The target is a tetratricopeptide repeat protein from Clostridium.

Target sequence: MKNIDKALNINPNYGYGRFNKALAYELYGHYDEALSWYDKALEVEKYVWSYYGKASIYGRRGDVANTVKYLKIAIDMQESVKEEAKKEKDFDNVRNSKEFMELVK

Starting binder, a nanobody (VHH): QVQLQESGGGLVQAGGSLRLSCAGSGRLESYFDVAWFRQAPGKEREFVSSIYVKRGFTVYRDSVKGRFTIARDNAANAVYLQMNSLKPEDTAVYYCAAFDLSEGQSYWGQGTQVTVSS

Modelled complex:
């Protein structure tokens, strides 16, 4: 994590920096920290991929309700997110739920 | 450890287009992201756009959405910024940067001047 902070210490209070921290924490498997930083990024800018990032983490956990909640927001902002969600393995634990299937159709 | 070189800047009339290129001495696709920043005289450097290794996500500052497109060409080992519908406000030196999270390093090019006349 120290290297992540050092590499991304460009304007950490802007949406770019906060989103980068969230995504980096996610890539290294620190999902609670990633969720926290996605929320911090959303405080500054309502960015579609921050909502998507939260959905994917909840998808890994099999949490259908939170997955659909955040994925719906992302899809409403940018419909092409549906195609990304169909391919995303992070949703494998929720993919067969009625709510998820309806959302990506 | 990567050396970055921007090209494609120049003088263009408002409404015109330019394509910036960022070439790297090493594989750009292996970095966390490759981003474009810009800095106008007397102003702070600001984020313009980024493309990420994870999922190929692209990010744009709000003022350039719909006008600028970032893309990666792995065969050419380059990242491009296509800038359409240029405005005088887009006048700046544009910098390419690559971020290596595994080394904790950021690498920057020297910049390329973009000037948009009214």

Residues are numbered sequentially along each chain shown. The structures, contacts and outcomes below are all computed, and no experiment has yet tested any of them.

## Candidate 1: L101N

This substitution replaces Leu101, in CDR3 of the binder, with asparagine. In the starting design, which serves as the first template, Leu101 makes nonpolar contact with target residues Ile4 and Ala24.

The predicted affinity conferred by L101N trails that of the template by a wide margin, so the starting design is retained. The variant's modelled pose is too uncertain to assign new contacts. A likely reason is that asparagine places a polar amide where the template has a greasy side chain facing nonpolar neighbors.

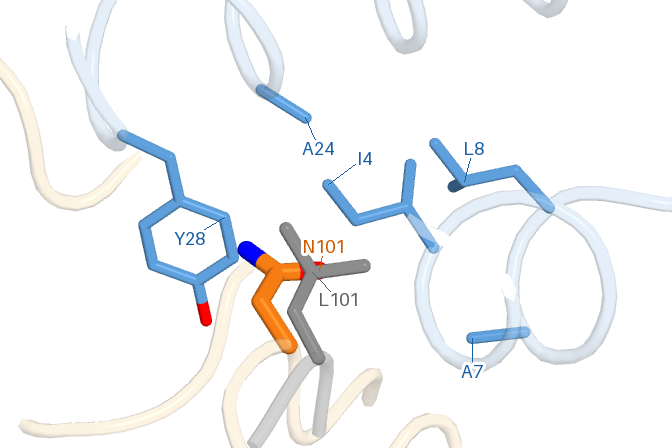
L101N in CDR3, with the old side chain in gray, the new one in orange and target residues Ile4, Ala7, Leu8, Ala24 and Tyr28 in blue, the variant being laid onto the earlier pose. Each close-up shows one of several predicted models, with close polar atoms joined by dashes; only those that persist from model to model count as bonds in the text.

## Candidate 2: D33P and V59I

Two binder positions change together. Asp33, in CDR1, hydrogen-bonds to target Tyr16; Val59, in CDR2, packs against target Phe19 and Tyr47.

What D33P and V59I do together, basically, is reduce predicted binding, and strongly. The template stays in place. Neither new side chain can be assigned reliable contacts. Proline cannot reproduce the hydrogen bond of the aspartate side chain, which may contribute, but the pair does not show how much of the loss belongs to V59I.

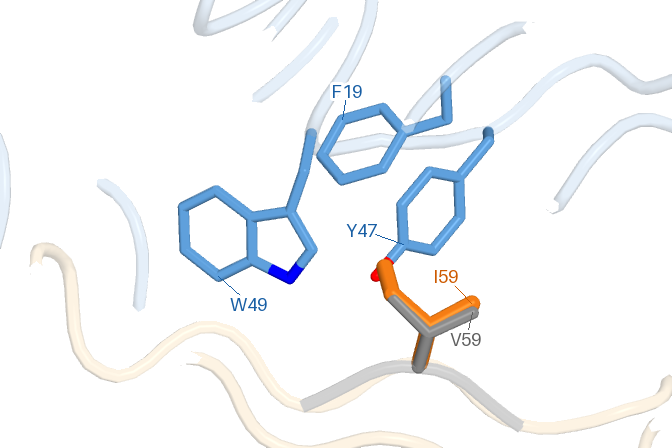
V59I in CDR2, with target residues Phe19, Tyr47 and Trp49, the variant being laid onto the earlier pose.

## Candidate 3: Y52T and K54E

Both substitutions lie in CDR2. Tyr52 packs on target Phe19, Asn20 and Leu23 and hydrogen-bonds to Asn20. Lys54 rests its chain against target Leu23 and Leu27, with its positive charge close to that of target Arg60.

With Y52T and K54E introduced, the predicted affinity of the binder for the target falls, and the template is unchanged. The model gives no dependable contacts for either replacement. Threonine lacks the broad aromatic ring of tyrosine, a plausible source of the loss. K54E removes a like-charge approach to Arg60 but puts another charge near two leucines; its separate effect is unknown.

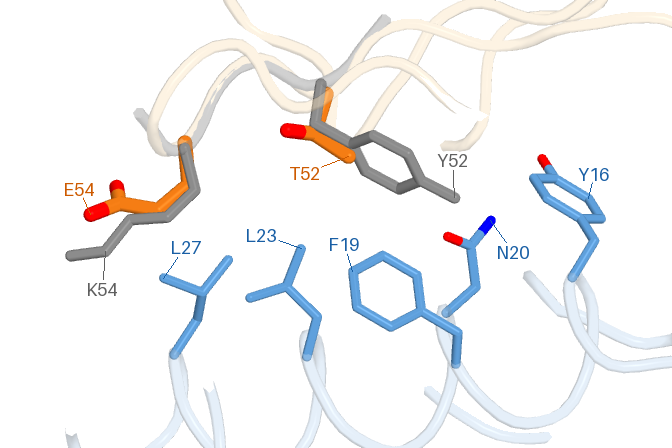
Y52T and K54E in CDR2, with target residues Tyr16, Phe19, Asn20, Leu23 and Leu27.

## Candidate 4: K54V and G104A

Lys54 is again the CDR2 residue lying over target Leu23 and Leu27, near Arg60. Gly104, in CDR3, only grazes target Asn3 and Ala7.

K54V and G104A together seem to enhance predicted affinity, and this candidate becomes the new template. Val54 keeps the contacts with Leu23 and Leu27, while Ala104 now packs on Ala7. Exchanging a charged side chain for a nonpolar one beside leucines, and adding a small methyl group near an alanine, both plausibly help. The two contributions are not separated.

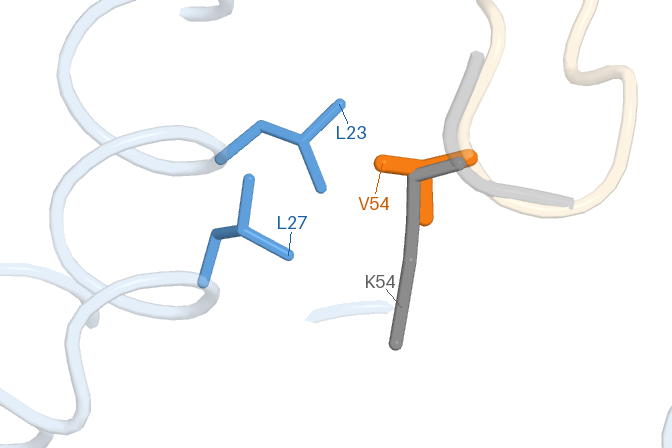
K54V in CDR2, with target residues Leu23 and Leu27.

## Candidate 5: S50P

Ser50, in CDR2 of the binder, is a small residue packed against target Tyr16.

The predicted affinity conferred by S50P trails that of the template by a large margin, and the template is kept. No trustworthy set of contacts emerges for Pro50. Proline restricts the backbone, which may disturb the loop here, although the contacts cannot confirm this.

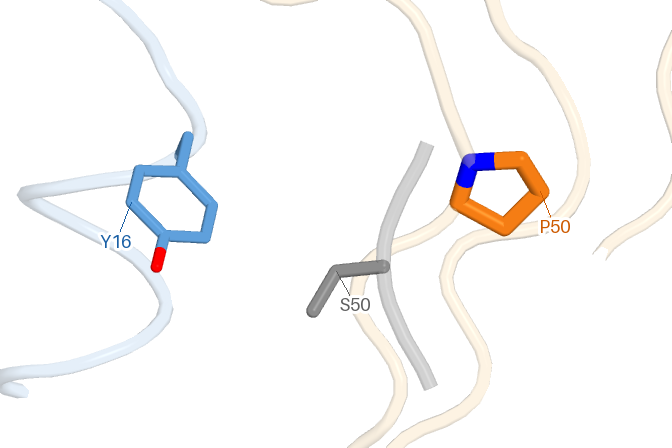
S50P in CDR2, with target residue Tyr16, the variant being laid onto the earlier pose.

## Candidate 6: R55N and V59T

Both positions are in CDR2. In the current template, Arg55 forms salt bridges with target Glu26, Glu88 and Asp90 and packs on Tyr52 of the target. Val59 packs on target Phe19 and Tyr47.

What R55N and V59T do, basically, is reduce predicted binding substantially; the template does not change. Asn55 has no stable contact with the target, and Thr59 moves to Trp49. The pose shifts: binder Asp33 gains a hydrogen bond to Asn20, but Val54 loses Leu23, Phe57 loses Tyr52, and the Thr58 backbone loses its hydrogen bond to Trp49. Asparagine is neutral and cannot form arginine's salt bridges, a likely but not isolated cause.

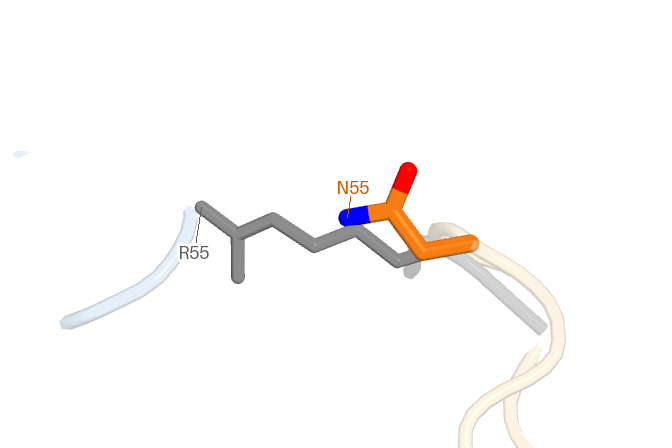
R55N in CDR2, with the old binder laid onto the new pose and no target residue near enough to be drawn.

## Candidate 7: D33R and Y52D

Asp33 in CDR1 hydrogen-bonds to and packs on target Tyr16. Tyr52 in CDR2 packs on target Phe19, Asn20 and Leu23, with a hydrogen bond to Asn20.

With D33R and Y52D introduced, the predicted affinity of the binder for the target falls sharply, and the template stands. Contacts for the new residues remain unresolved. The pair reverses the charge at position 33 and replaces an aromatic ring with a small charged group at 52. Either could be costly; the model does not divide the blame.

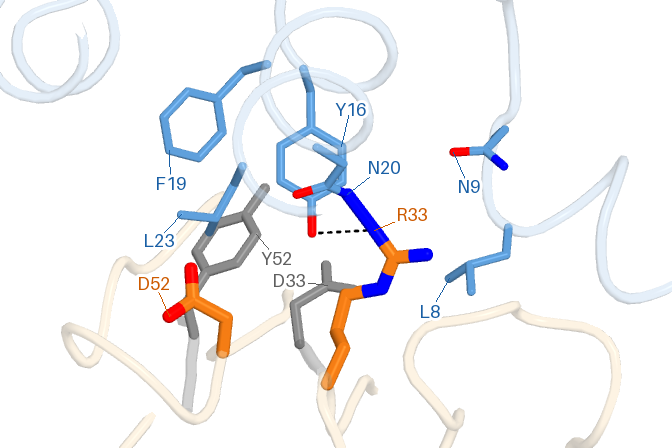
D33R and Y52D, with target residues Leu8, Asn9, Tyr16, Phe19, Asn20 and Leu23.

## Candidate 8: S106Q

Ser106 lies in CDR3 of the binder and has no stable contact with the target in the template.

S106Q seems to enhance predicted affinity, and it is carried forward in the new template. Gln106 hydrogen-bonds to target Tyr16. Elsewhere, binder Asp33 gains a hydrogen bond to Asn20, and the like-charge approach between binder Asp62 and target Glu45 disappears. The longer, polar glutamine side chain probably reaches a partner that serine does not.

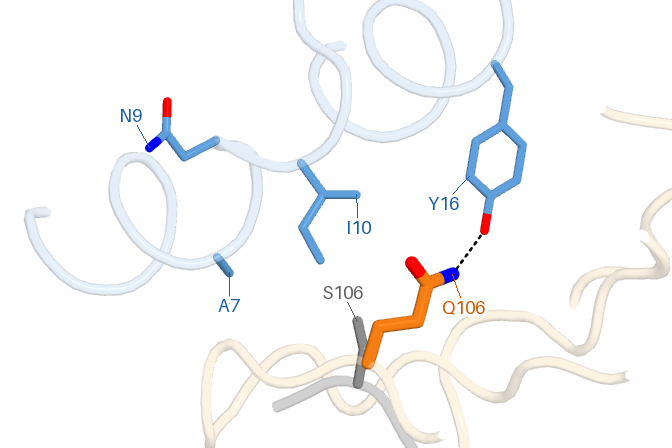
S106Q in CDR3, with target residues Ala7, Asn9, Ile10 and Tyr16.

## Candidate 9: D33I and F99V

Asp33, in CDR1, now hydrogen-bonds to both Tyr16 and Asn20 of the target and packs on Tyr16. Phe99, in CDR3, packs on target Ala7 and Ile10.

The predicted affinity conferred by D33I and F99V falls far short of the template's, so neither is carried forward. Ile33 is left with only marginal contact at Asn20, whereas Val99 retains both of its predecessor's neighbors. The pose shifts, and binder Ala35, Phe37 and Phe47 all lose their packing on Tyr16. Isoleucine cannot hydrogen-bond through its side chain, which may explain part of the loss.

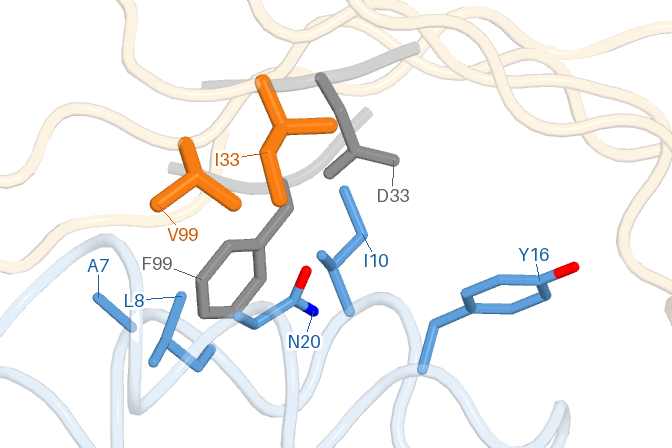
D33I and F99V, with target residues Ala7, Leu8, Ile10, Tyr16 and Asn20.

## Candidate 10: D33M

Here position 33 changes alone. Its aspartate hydrogen-bonds to target Tyr16 and Asn20 and packs on Tyr16.

What D33M does, basically, is reduce predicted binding by a large amount, leaving the template as before. Met33 packs on Asn20 but loses the Tyr16 contact and both hydrogen bonds. Binder Ala35 and Phe37 also come away from Tyr16. Methionine is flexible and nonpolar, so it offers little to replace aspartate's polar interactions.

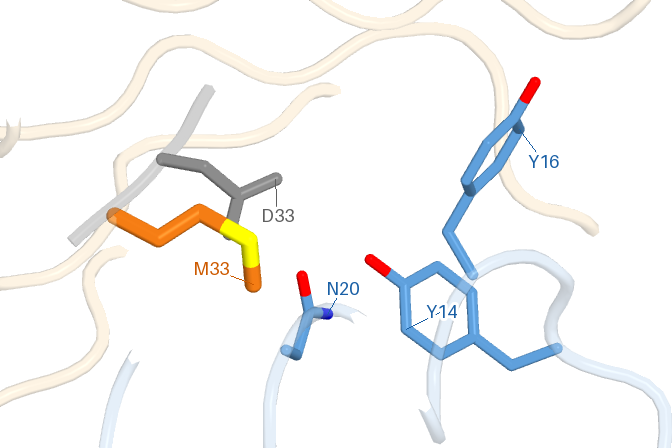
D33M in CDR1, with target residues Tyr14, Tyr16 and Asn20.

## Candidate 11: S50M and Y52H

Two CDR2 residues change. Ser50 packs on target Tyr16; Tyr52 packs on Phe19, Asn20 and Leu23 and hydrogen-bonds to Asn20.

With S50M and Y52H introduced, the predicted affinity of the binder for the target drops steeply, and the template persists. The new contacts cannot be read with confidence. Methionine is much bulkier than serine, and histidine has a smaller, more polar ring than tyrosine. Both are possible causes, without a way to rank them.

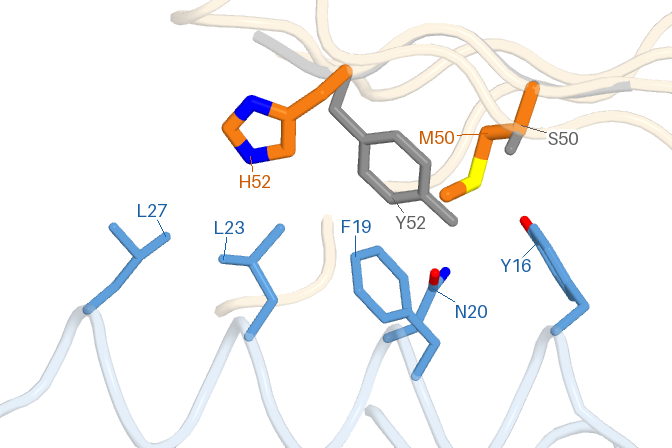
S50M and Y52H in CDR2, with target residues Tyr16, Phe19, Asn20, Leu23 and Leu27, the variant being laid onto the earlier pose.

## Candidate 12: Y52W and F57L

Tyr52 has the same CDR2 contacts with target Phe19, Asn20 and Leu23. Phe57, also in CDR2, packs on target Leu23, Trp49 and Tyr52.

Y52W and F57L together seem to diminish predicted affinity greatly, and the template is retained. Neither replacement has a reliably placed contact. Tryptophan keeps an aromatic surface but lacks tyrosine's hydroxyl and is larger; leucine removes the ring at 57. The result does not distinguish these effects.

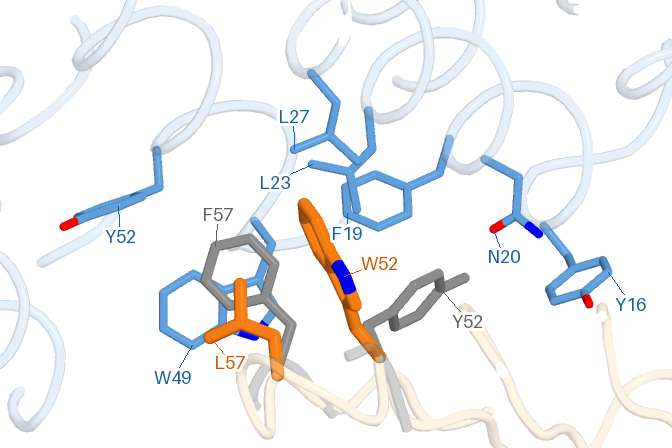
Y52W and F57L in CDR2, with target residues Tyr16, Phe19, Asn20, Leu23, Leu27, Trp49 and Tyr52, the variant being laid onto the earlier pose.

## Candidate 13: Y52N and Q106K

Tyr52 of CDR2 packs on target Phe19, Asn20 and Leu23 and hydrogen-bonds to Asn20. Gln106 of CDR3 hydrogen-bonds to target Tyr16.

The predicted affinity conferred by Y52N and Q106K is far below that of the template, which remains in use. Asn52 keeps only Leu23, and Lys106 makes just a marginal approach to Ile10. The loss of aromatic surface at 52 and of the hydrogen bond at 106 are both plausible contributors.

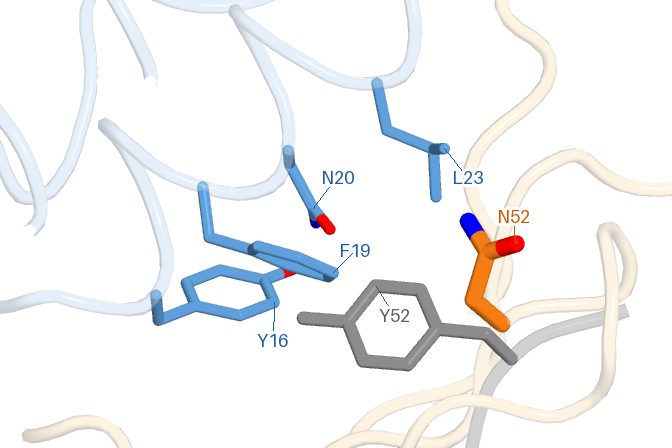
Y52N in CDR2, with target residues Tyr16, Phe19, Asn20 and Leu23.

## Candidate 14: D33E and R55Y

Asp33 in CDR1 hydrogen-bonds to target Tyr16 and Asn20; Arg55 in CDR2 forms salt bridges with target Glu26, Glu88 and Asp90.

What D33E and R55Y do, basically, is reduce predicted binding severely, and the template holds. Glu33 hydrogen-bonds to Asn11 and Asn13 instead. Tyr55 gains hydrogen bonds to Glu26, Ser56 and Asp90 and packs around them and Glu88, but has no positive charge. The pose shifts, with binder Ala35, Phe37 and Phe47 leaving Tyr16. Glutamate's extra length may be unsuitable at 33 despite its retained charge.

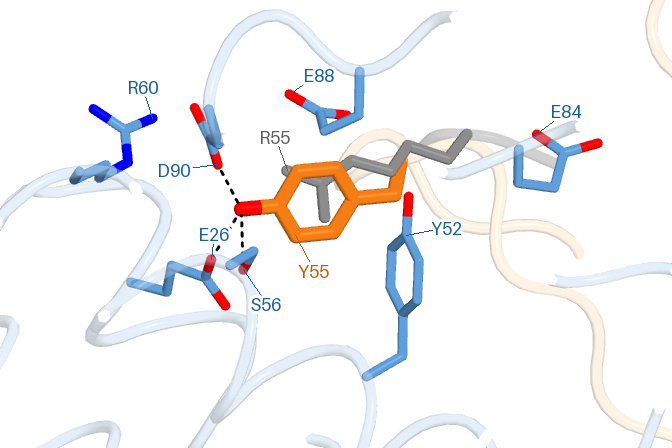
R55Y in CDR2, with target residues Glu26, Tyr52, Ser56, Arg60, Glu84, Glu88 and Asp90.

## Candidate 15: F57W and T58S

Phe57 of CDR2 packs on target Leu23, Trp49 and Tyr52. Its neighbor Thr58 hydrogen-bonds to Trp49 through its backbone.

With F57W and T58S introduced, the predicted affinity of the binder for the target holds roughly steady; the pair is not carried forward. Trp57 keeps Trp49 and Tyr52, exchanges Leu23 for Phe19, and adds a hydrogen bond to Glu84. Ser58 preserves the backbone hydrogen bond. Retained aromatic character at 57 probably accounts for the similar outcome.

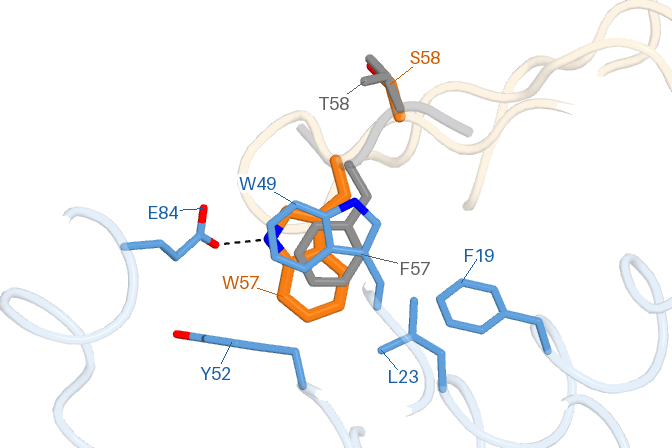
F57W and T58S in CDR2, with target residues Phe19, Leu23, Trp49, Tyr52 and Glu84.

## Candidate 16: D33R and V54D

Asp33 in CDR1 hydrogen-bonds to target Tyr16 and Asn20 and packs on Tyr16. Val54 in CDR2 packs on target Leu23 and Leu27.

D33R and V54D together seem to diminish predicted affinity heavily, so the template is unchanged. Arg33 packs on Asn20 only, and Asp54 retains Leu27 but not Leu23. As the pose shifts, binder Ala35 and Gln106 lose Tyr16, and Phe99 loses Ala7. Charge reversal at 33 and a charged group beside leucines at 54 are both likely liabilities.

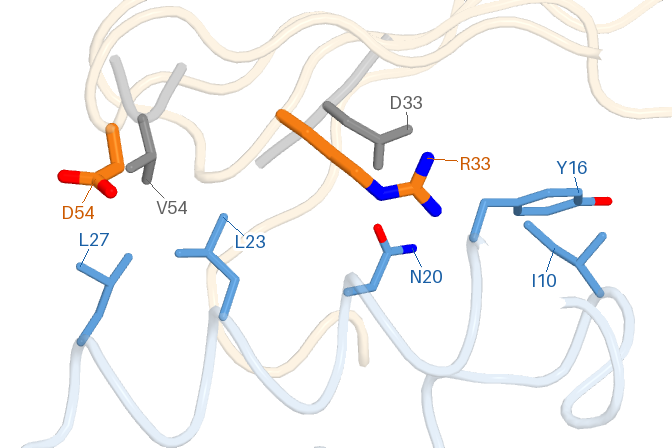
D33R and V54D, with target residues Ile10, Tyr16, Asn20, Leu23 and Leu27.

## Candidate 17: F32Y and F99T

Phe32 in CDR1 packs on target Asn20, Leu23, Ala24 and Leu27. Phe99 in CDR3 packs on target Ala7 and Ile10.

The predicted affinity conferred by F32Y and F99T trails that of the template by a wide margin, and neither is adopted. Tyr32 keeps its neighbors, adds Leu8, and hydrogen-bonds to the backbone of Asn20 and Ala24. Thr99, however, only skims Ala7 and Leu8, and binder Asp33 loses its hydrogen bond to Asn20. The smaller, more polar threonine is a plausible weak point, though the pair does not isolate it.

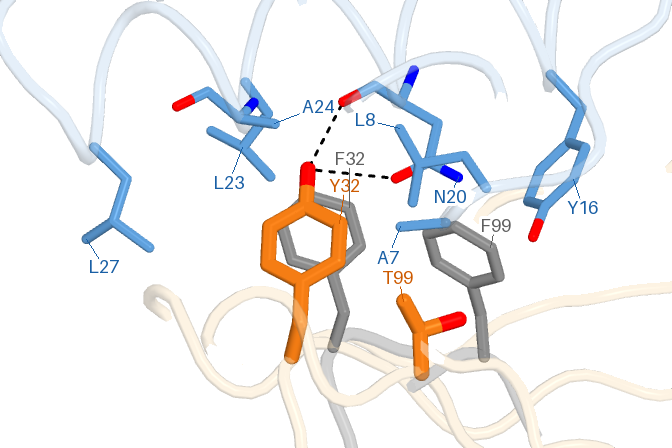
F32Y and F99T, with target residues Ala7, Leu8, Tyr16, Asn20, Leu23, Ala24 and Leu27.

## Final design

The best design overall is the template from candidate 8, carrying K54V, G104A and S106Q. Its predicted affinity is far above that of the starting design, and its modelled interface is held with moderate confidence.

Final binder sequence: QVQLQESGGGLVQAGGSLRLSCAGSGRLESYFDVAWFRQAPGKEREFVSSIYVVRGFTVYRDSVKGRFTIARDNAANAVYLQMNSLKPEDTAVYYCAAFDLSEAQQYWGQGTQVTVSS

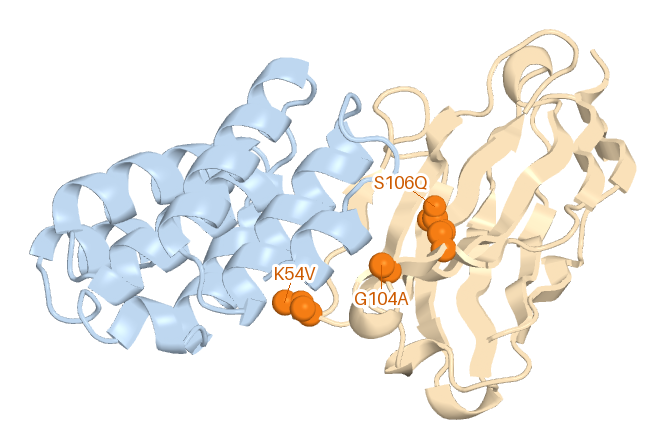
The whole final complex, with the target in pale blue, the binder in pale orange, and the side chains that differ from the start as orange spheres.

## What this target wants from a binder

The predictions favor a compact acidic residue at binder position 33, facing target Tyr16 and Asn20. Methionine alone is strongly unfavorable there, and every pair containing proline, arginine, isoleucine or glutamate also fares far worse. Position 52 appears to want tyrosine, with both its ring and its hydrogen bond to Asn20: threonine, aspartate, histidine, tryptophan and asparagine all accompany losses, though always alongside another substitution.

Over target Leu23 and Leu27, position 54 favors a nonpolar side chain such as valine; pairs placing acidic residues there do worse. Leu101 is best left nonpolar, since asparagine alone is costly. At position 57 an aromatic residue looks suitable, with tryptophan tolerated alongside T58S. Phe99 also seems worth keeping, but its replacements are never tested alone.

Near target Glu26, Glu88 and Asp90, the predictions favor arginine at position 55, with the caveat that both replacements come in pairs. Position 50 favors small serine over proline, and perhaps over methionine. At 106, glutamine is favored for its hydrogen bond to Tyr16, while alanine at 104 is supported only together with K54V. The main things to avoid are lost polar contacts around Tyr16 and Asn20, charges set against the leucines, and removal of the positive charge facing the acidic cluster.